The target is a protein of the SMI1 / KNR4 family (SUKH-1), and the sequence shown may be only one domain of it: MDFFDKDIFNDFNFQEEQNTESQICRAELDLGIKFPEELRKILLLYNGGSGEIGDYYLDLWSLEDIVDFYQENMEVEENNLVPFASDGCGMAFALKKGSSEIRIIPMDSLEYKYSKECSNNFNKFIHDMYSGDLLEY
The binder is a nanobody, which starts out as: QVQLVESGGGLVQPGGSLRLSCAASGSVGKILRMGWYRQAPGEQRESVASMNQRGTAYYADSVKGRFTISRDNAKNTVALQMNSLKPEDTAVYYCHAKLVRDTGLPEYWGQGTQVTVSS

This is the structural model for those sequences.
Amino acid sequence: MDFFDKDIFNDFNFQEEQNTESQICRAELDLGIKFPEELRKILLLYNGGSGEIGDYYLDLWSLEDIVDFYQENMEVEENNLVPFASDGCGMAFALKKGSSEIRIIPMDSLEYKYSKECSNNFNKFIHDMYSGDLLEY
Amino acid sequence: QVQLVESGGGLVQPGGSLRLSCAASGSVGKILRMGWYRQAPGEQRESVASMNQRGTAYYADSVKGRFTISRDNAKNTVALQMNSLKPEDTAVYYCHAKLVRDTGLPEYWGQGTQVTVSS
Repeated sequence: MDFFDKDIFNDFNFQEEQNTESQICRAELDLGIKFPEELRKILLLYNGGSGEIGDYYLDLWSLEDIVDFYQENMEVEENNLVPFASDGCGMAFALKKGSSEIRIIPMDSLEYKYSKECSNNFNKFIHDMYSGDLLEY
Repeated sequence: QVQLVESGGGLVQPGGSLRLSCAASGSVGKILRMGWYRQAPGEQRESVASMNQRGTAYYADSVKGRFTISRDNAKNTVALQMNSLKPEDTAVYYCHAKLVRDTGLPEYWGQGTQVTVSS
């Protein structure tokens, strides 16, 4: 698949477990979002993973982790953010409901007002990590 | 440090029952999910059952109807009631927990407990 350019993910270890279309659709309903197409394709083939993309560390969460984390930490606060990854160093990356933007948020607060836009969409987010151009990071 | 301590494994005849228990101790904090994996010799480790903080349970197809997971959030414990055991259930069973930290979602594993089902 073209999104999985070999060079971008050379130092990234995908989880081997796959998700079904039905599992992803249920997660989208539970989360109140539609996953970006590229993230959806990753989740169909792999269930997250971790490693380096360029000079950044990315812990891309499993589908189950995304849902469980949202329900425990975000839904109670009526937060419009859906965390899906972390940098291993105190920050989470999140989808914003009703937008394509990717935001960065401190794991120890998880309030929208402490978040910042770090990319316009998921595809750009991954490429900016690889090139070293991620905003607000 | 977080430690997961399993108990309850052993040798049992086909059709028998065992109850595994696991307690998380140390600087545990918030536990997103607890559960059980198993690994037979020469096989990959596979998920058996898990339960999130809301009490939603997952079961592998091979154990549905025979195994029941339960969780006590206040005590940070998880248990697996295994009924109608088969030789195919023979494996080392590992307690697993996924936690929430300000640095991410770290996971922890127990040292494992042997379950042997032998006719």

Residues are numbered sequentially along each chain, not by an antibody scheme. The site on the target is strongly acidic. Its helices supply Glu64, Asp65, Asp68, Phe69, Gln71, Glu72, Asn73 and Glu75, and its strands add Asp59 and Ser86. Loops bring in Trp61, Gly88, Cys89, Gly90 and Met107. The nanobody meets this surface with all three of its binding loops, CDR1, CDR2 and CDR3. The structures here, and the verdicts on binding, are a prediction model's reading of the interface; nothing has been measured in a lab.

What happens if two neutral contact residues both become acidic, through N52D in CDR2 and L105D in CDR3? In the template, binder Asn52 hydrogen-bonds to the target's Asp68, while Leu105 rests against the target's Trp61, Asp65 and Phe69. The pair is predicted to weaken binding sharply, so the template stays. The model finds no reliable placement for either new side chain. Charge repulsion is a likely reason, since both old residues sit beside target aspartates.

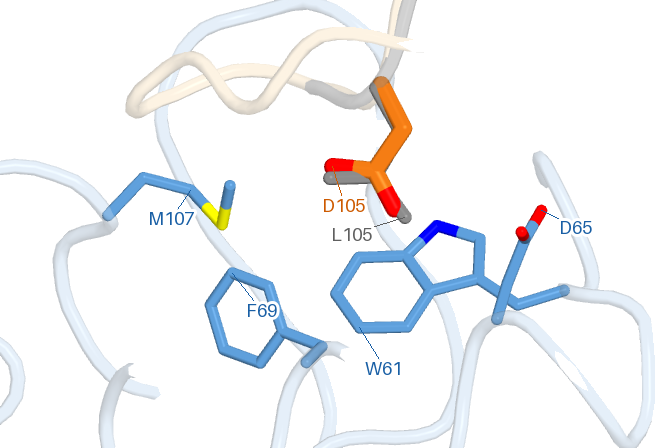
L105D, with the old side chain in gray, the new one in orange and the target's Trp61, Asp65, Phe69 and Met107 in blue. Here and below, any dashes link polar atoms that lie close in one sampled model; the discussion ignores those that don't recur across predictions.

Can the tip of CDR3 carry larger side chains, with T103H and G104L? Binder Thr103 lies lightly against the target's Ser86, Gly88, Cys89 and Gly90, and Gly104 is just within reach of Ser86 and Met107. Binding is predicted to weaken sharply, and the template is kept. No dependable contacts can be read for His103 or Leu104. Crowding by leucine, where glycine had no side chain, is one possibility.

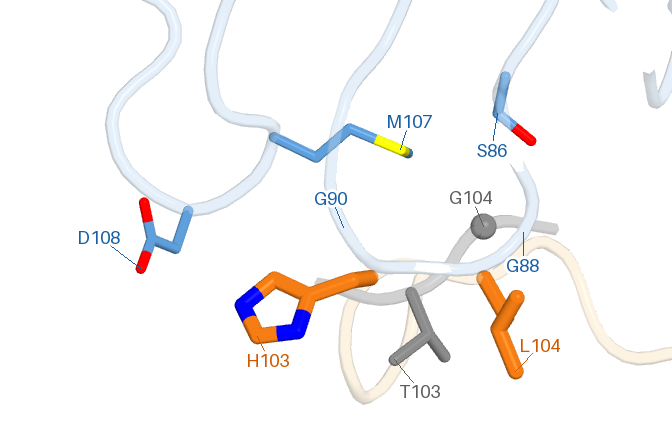
T103H and G104L beside the target's Ser86, Gly88, Gly90, Met107 and Asp108.

Would tyrosines suit CDR1, as L32Y and R33Y? Binder Leu32 sits against the target's Asp68, and Arg33 forms salt bridges with Glu64, Asp65 and Asp68. These changes, too, are predicted to weaken binding by a wide margin, leaving the template in place. The new tyrosines have no trustworthy pose. Tyr33 lacks the positive charge that matched those three acids, which probably matters, though Tyr32 may share the blame.

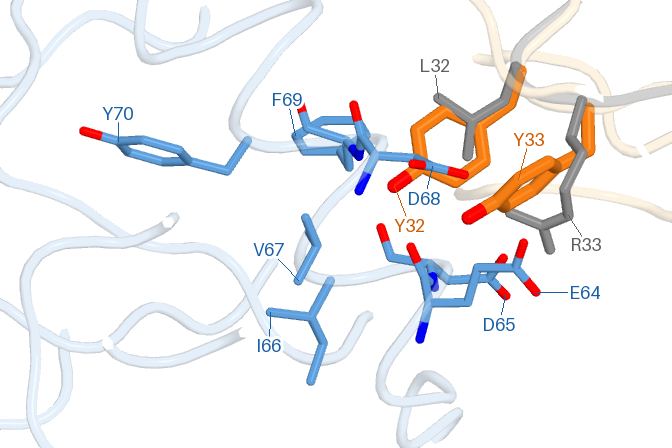
L32Y and R33Y beside the target's helix residues Glu64 to Tyr70.

What if Arg33 becomes an uncharged, greasy residue while its neighbor in CDR2 turns aromatic, with R33M and N52Y? The old residues are the salt-bridging Arg33 and Asn52, the hydrogen-bond partner of the target's Asp68. The prediction is again a large loss of binding, and the template does not move. Where Met33 and Tyr52 would settle is unclear. Losing arginine's charge beside the acids is a reasonable explanation, but the trial does not separate the two changes.

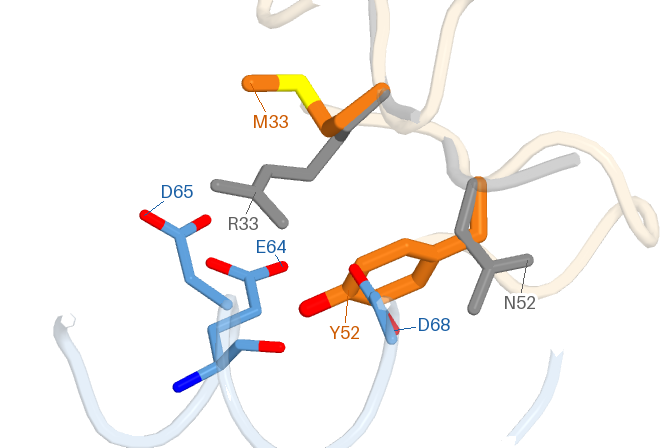
R33M and N52Y beside the target's Glu64, Asp65 and Asp68.

Is it enough to keep a positive charge at position 33, as in R33K, when S50A and V100L come along? Arg33 has its salt bridges to the target's acids, Ser50 in CDR2 only grazes Glu64, and Val100 in CDR3 sits against Phe69. The trio is predicted to weaken binding greatly, so the template holds. None of the new side chains is placed with confidence. Lysine keeps the charge, so charge alone cannot account for this result, and the contacts do not show which change is responsible.

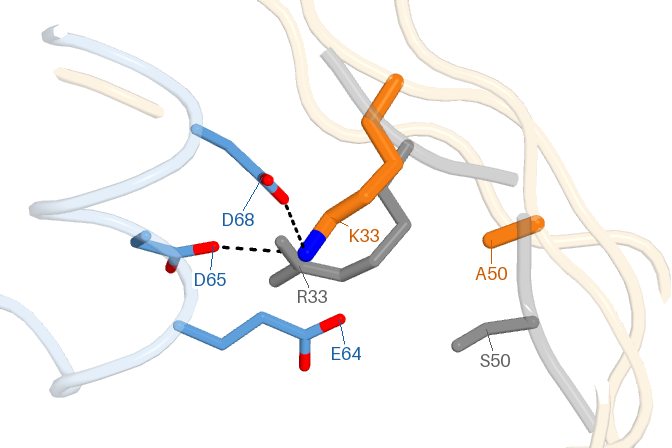
R33K and S50A beside the target's Glu64, Asp65 and Asp68.

How does the template respond to K30R, Y58T and R101E together? Lys30 in CDR1 hydrogen-bonds to the target's Asn73. Tyr58 in CDR2 has no steady contact with the target, and Arg101 in CDR3 only brushes Met107. This set is predicted to strengthen binding, and all three changes enter the template. Arg30 keeps the hydrogen bond to Asn73, Thr58 still has no lasting contact, and Glu101 stays just as loosely near Met107. Some packing by Asn52 and Asp102 even disappears, so the contacts do not explain the gain.

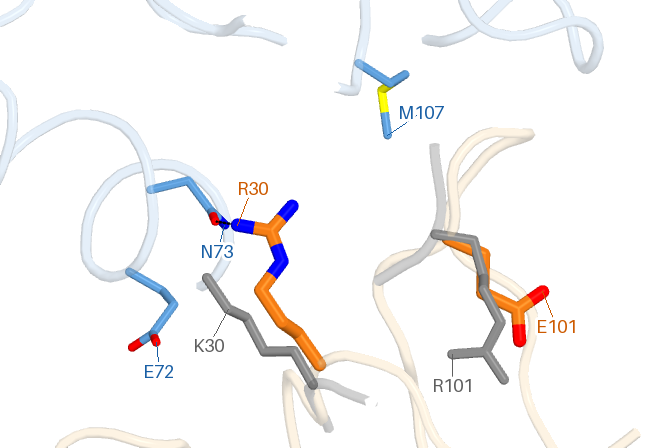
K30R and R101E beside the target's Glu72, Asn73 and Met107.

Can CDR2 trade polar side chains for greasy ones, with Q53L and R54L? Gln53 sits against the target's Glu72, while Arg54 lies along Gln71 and forms a salt bridge with Glu75. Binding is predicted to stay about level, and the template is unchanged. Both leucines now rest against Glu72, and residue 53 adds a hydrogen bond to it from its own backbone. These contacts may offset the lost salt bridge.

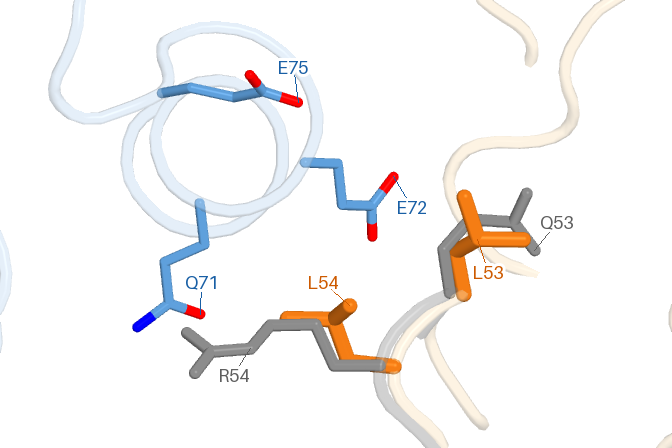
Q53L and R54L beside the target's Gln71, Glu72 and Glu75.

Does more aromatic bulk help around the target's Phe69, by way of L32W and V100F? Leu32 touches Asp68 and Phe69, and Val100 sits against Phe69 as well. The answer is a predicted steep drop in binding, and the template remains. The whole pose shifts: Trp32 lies against Phe69 and Glu72, but Phe100 ends up on Met107, and Arg30 loses its hydrogen bond to Asn73. The larger rings may simply not fit in the original arrangement.

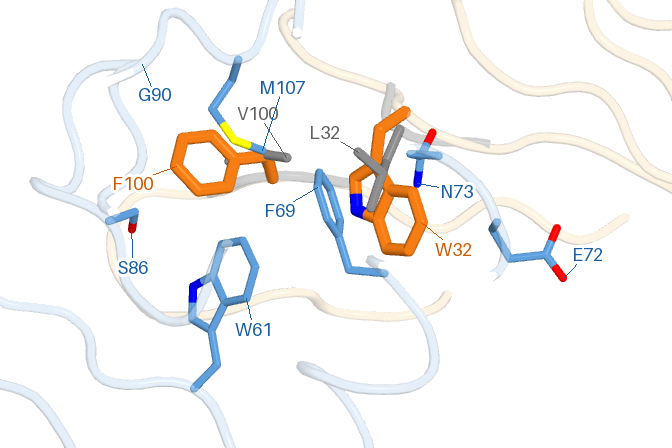
L32W and V100F, with the old binder laid onto the new pose, near target residues including Trp61, Phe69, Glu72 and Met107.

What do R30H and K98R do as a pair? Arg30 hydrogen-bonds to the target's Asn73, and Lys98 in CDR3 forms a salt bridge with Asp65. The model expects binding to be much the same, so neither change is kept. His30 turns to Glu72, with a hydrogen bond and packing, while Arg98 holds Asp65 and also reaches Asp59. Elsewhere, Arg54 loses its salt bridge to Glu75, so gains and losses may roughly cancel.

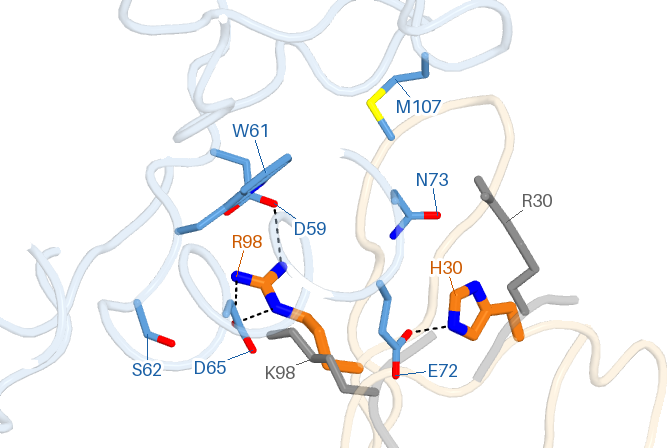
R30H and K98R beside target residues including Asp59, Asp65, Glu72 and Asn73.

And K98R again, this time beside P106E? Lys98 is still paired with the target's Asp65, and Pro106, also in CDR3, has no steady contact. This trial is predicted to strengthen binding, and both changes join the template. Arg98 repeats lysine's contacts with Asp65, and Glu106 touches nothing consistently. Nearby, the backbone of Thr103 gains a hydrogen bond with the backbone of Gly90, which may contribute, although neither change can be credited alone.

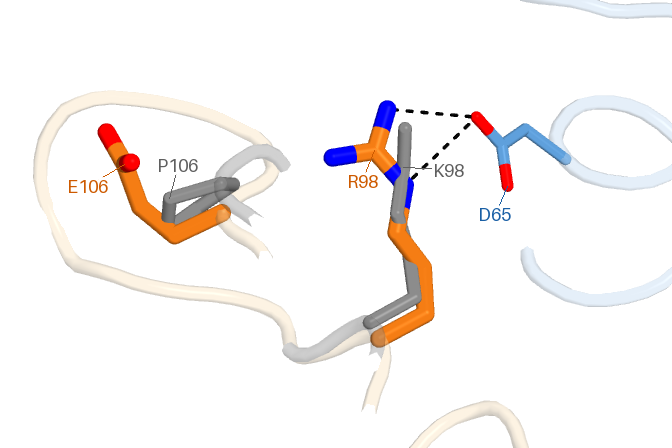
K98R and P106E, with the target's Asp65.

Could position 30 do without its charge if CDR2 gains one, through R30Q and S50K? Arg30 hydrogen-bonds to the target's Asn73 and to the backbone of Met107, while Ser50 makes only slight contact with Glu64. Together they are predicted to strengthen binding, and the template takes both. Gln30 keeps the bond to Asn73 but not the one to Met107. Lys50 forms a new salt bridge with Glu64, a natural match of opposite charges that may well drive the gain, and Arg54 now pairs with Glu72.

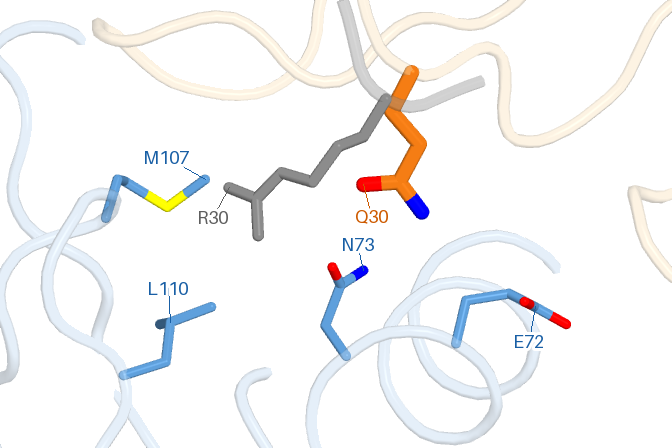
R30Q beside the target's Glu72, Asn73, Met107 and Leu110.

Does a larger greasy residue at 105 help when 33 loses its charge, as in R33M and L105F? Arg33 holds the target's Glu64, Asp65 and Asp68, and Leu105 fills in against Trp61, Asp65 and Phe69. The pair is predicted to weaken binding severely, and the template stands. Phe105 meets the same residues as leucine did, but Met33 moves to Glu72 and the binder adopts a different pose. The lost charge at 33 is a plausible cause, though Phe105 is not cleared.

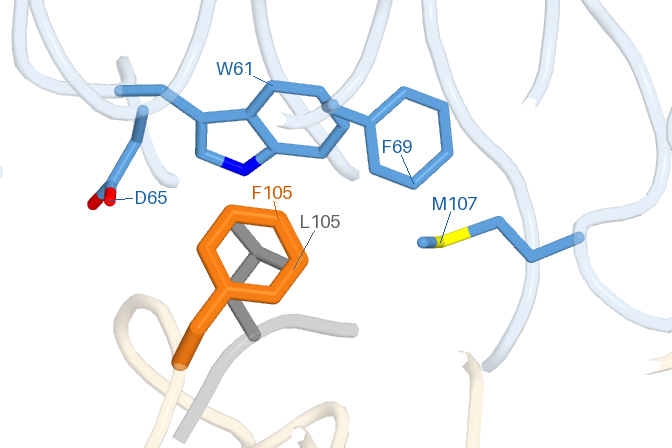
L105F beside the target's Trp61, Asp65, Phe69 and Met107.

What follows from Q30Y and K50R? Gln30 hydrogen-bonds to the target's Asn73, and Lys50 has its salt bridge with Glu64. Predicted binding falls steeply, so the template carries on as before. Arg50 reproduces lysine's contacts, whereas Tyr30 gives up Asn73 to lie on Glu72, and Leu32 loses its packing on Phe69. Suspicion therefore leans toward the bulky tyrosine, without proof.

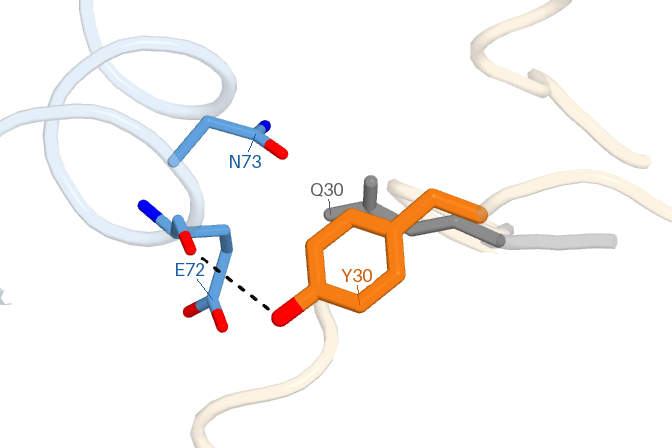
Q30Y beside the target's Glu72 and Asn73.

How does the CDR3 tip take two greasy residues, D102V and G104L? Asp102 skims the target's Gly90 and Met107, and Gly104 skims Ser86 and Met107. The changes are predicted to weaken binding, less drastically than in many trials, and the template is retained. Leu104 now sits on Gly88, but the backbone hydrogen bond between Thr103 and Cys89 is gone, as is the salt bridge from Arg54 to Glu72. Leucine's size may disturb the tip.

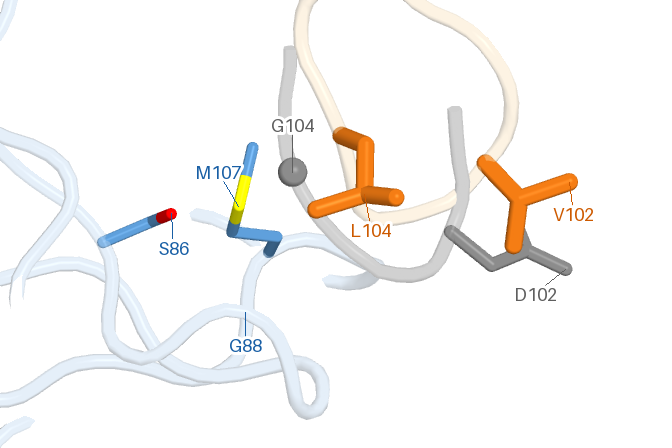
D102V and G104L beside the target's Ser86, Gly88 and Met107.

Can Q30P and L105I be absorbed? Gln30 supplies the hydrogen bond to the target's Asn73, and Leu105 covers Trp61, Asp65 and Phe69. The model predicts much weaker binding, and the template is not replaced. Ile105 keeps leucine's contacts, but Pro30 has no steady partner, as its side chain cannot hydrogen-bond. Arg54 also loses its links to Gln71 and Glu72. Which change does the damage remains open.

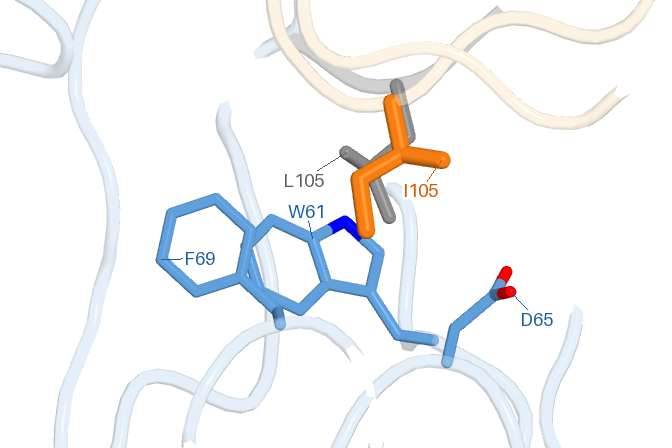
L105I beside the target's Trp61, Asp65 and Phe69.

Finally, what if D102V returns with T103Q? Asp102 is only loosely near the target's Gly90 and Met107, while Thr103 hydrogen-bonds, backbone to backbone, with Cys89 and Gly90. Binding is predicted to hold about steady, so the template stays as it is. Val102 and Gln103 keep the same contacts. That makes sense at 103, where the backbone rather than the side chain does the bonding.

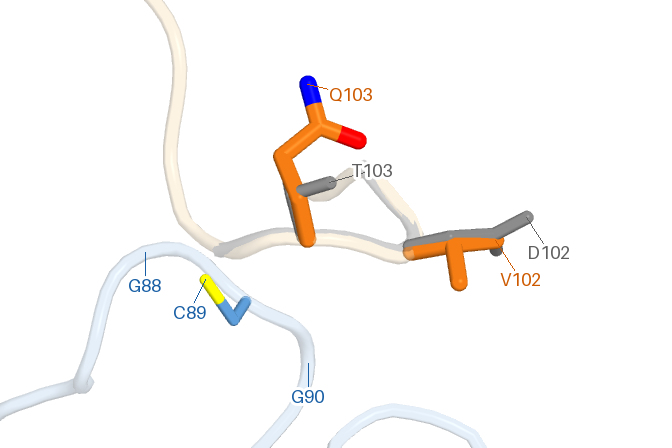
D102V and T103Q beside the target's Gly88, Cys89 and Gly90.

The overall best is therefore the template that took in R30Q and S50K. It is predicted to bind far more strongly than the starting design, from which it differs by K30Q, S50K, Y58T, K98R, R101E and P106E: QVQLVESGGGLVQPGGSLRLSCAASGSVGQILRMGWYRQAPGEQRESVAKMNQRGTATYADSVKGRFTISRDNAKNTVALQMNSLKPEDTAVYYCHARLVEDTGLEEYWGQGTQVTVSS

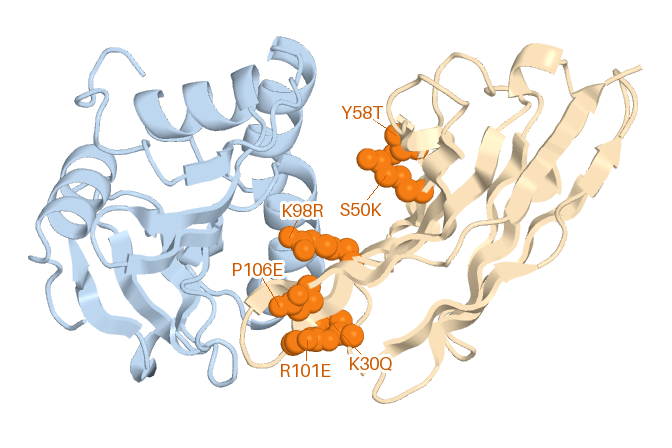
The whole final complex, with the target in pale blue, the binder in pale orange and the side chains that differ from the start as orange spheres.

What does this target want from a binder? Above all, the predictions favor positive charge facing its acids. Arg33 is the central case: tyrosine, methionine and lysine there all appear in trials with large predicted losses, always alongside other changes, so arginine itself looks safest. Lysine at 50 suits Glu64, and arginine at 98 suits Asp65 at least as well as lysine. Arg54 adds useful pairing, but it seems replaceable, since leucines at 53 and 54 together cost little.

Around Phe69, the predictions favor modest greasy side chains: Leu32, Val100 and Leu105. Every replacement tried at these positions falls in a sharply weakened design, even where Phe105 and Ile105 keep leucine's contacts, though none was tested alone. Asn52, beside Asp68, is also best left alone, and an acid there or at 105 is a poor bet.

Position 30 favors a polar side chain that can hydrogen-bond, such as glutamine; tyrosine and proline both appear in losing pairs. At the CDR3 tip, Thr103 works through its backbone, so its side chain has some freedom, as valine at 102 also seems to. Gly104 is better kept small, because leucine there features in two weakened designs. The gains that came with Y58T, R101E and P106E have no clear explanation in the contacts, so they are results to keep, not rules to copy.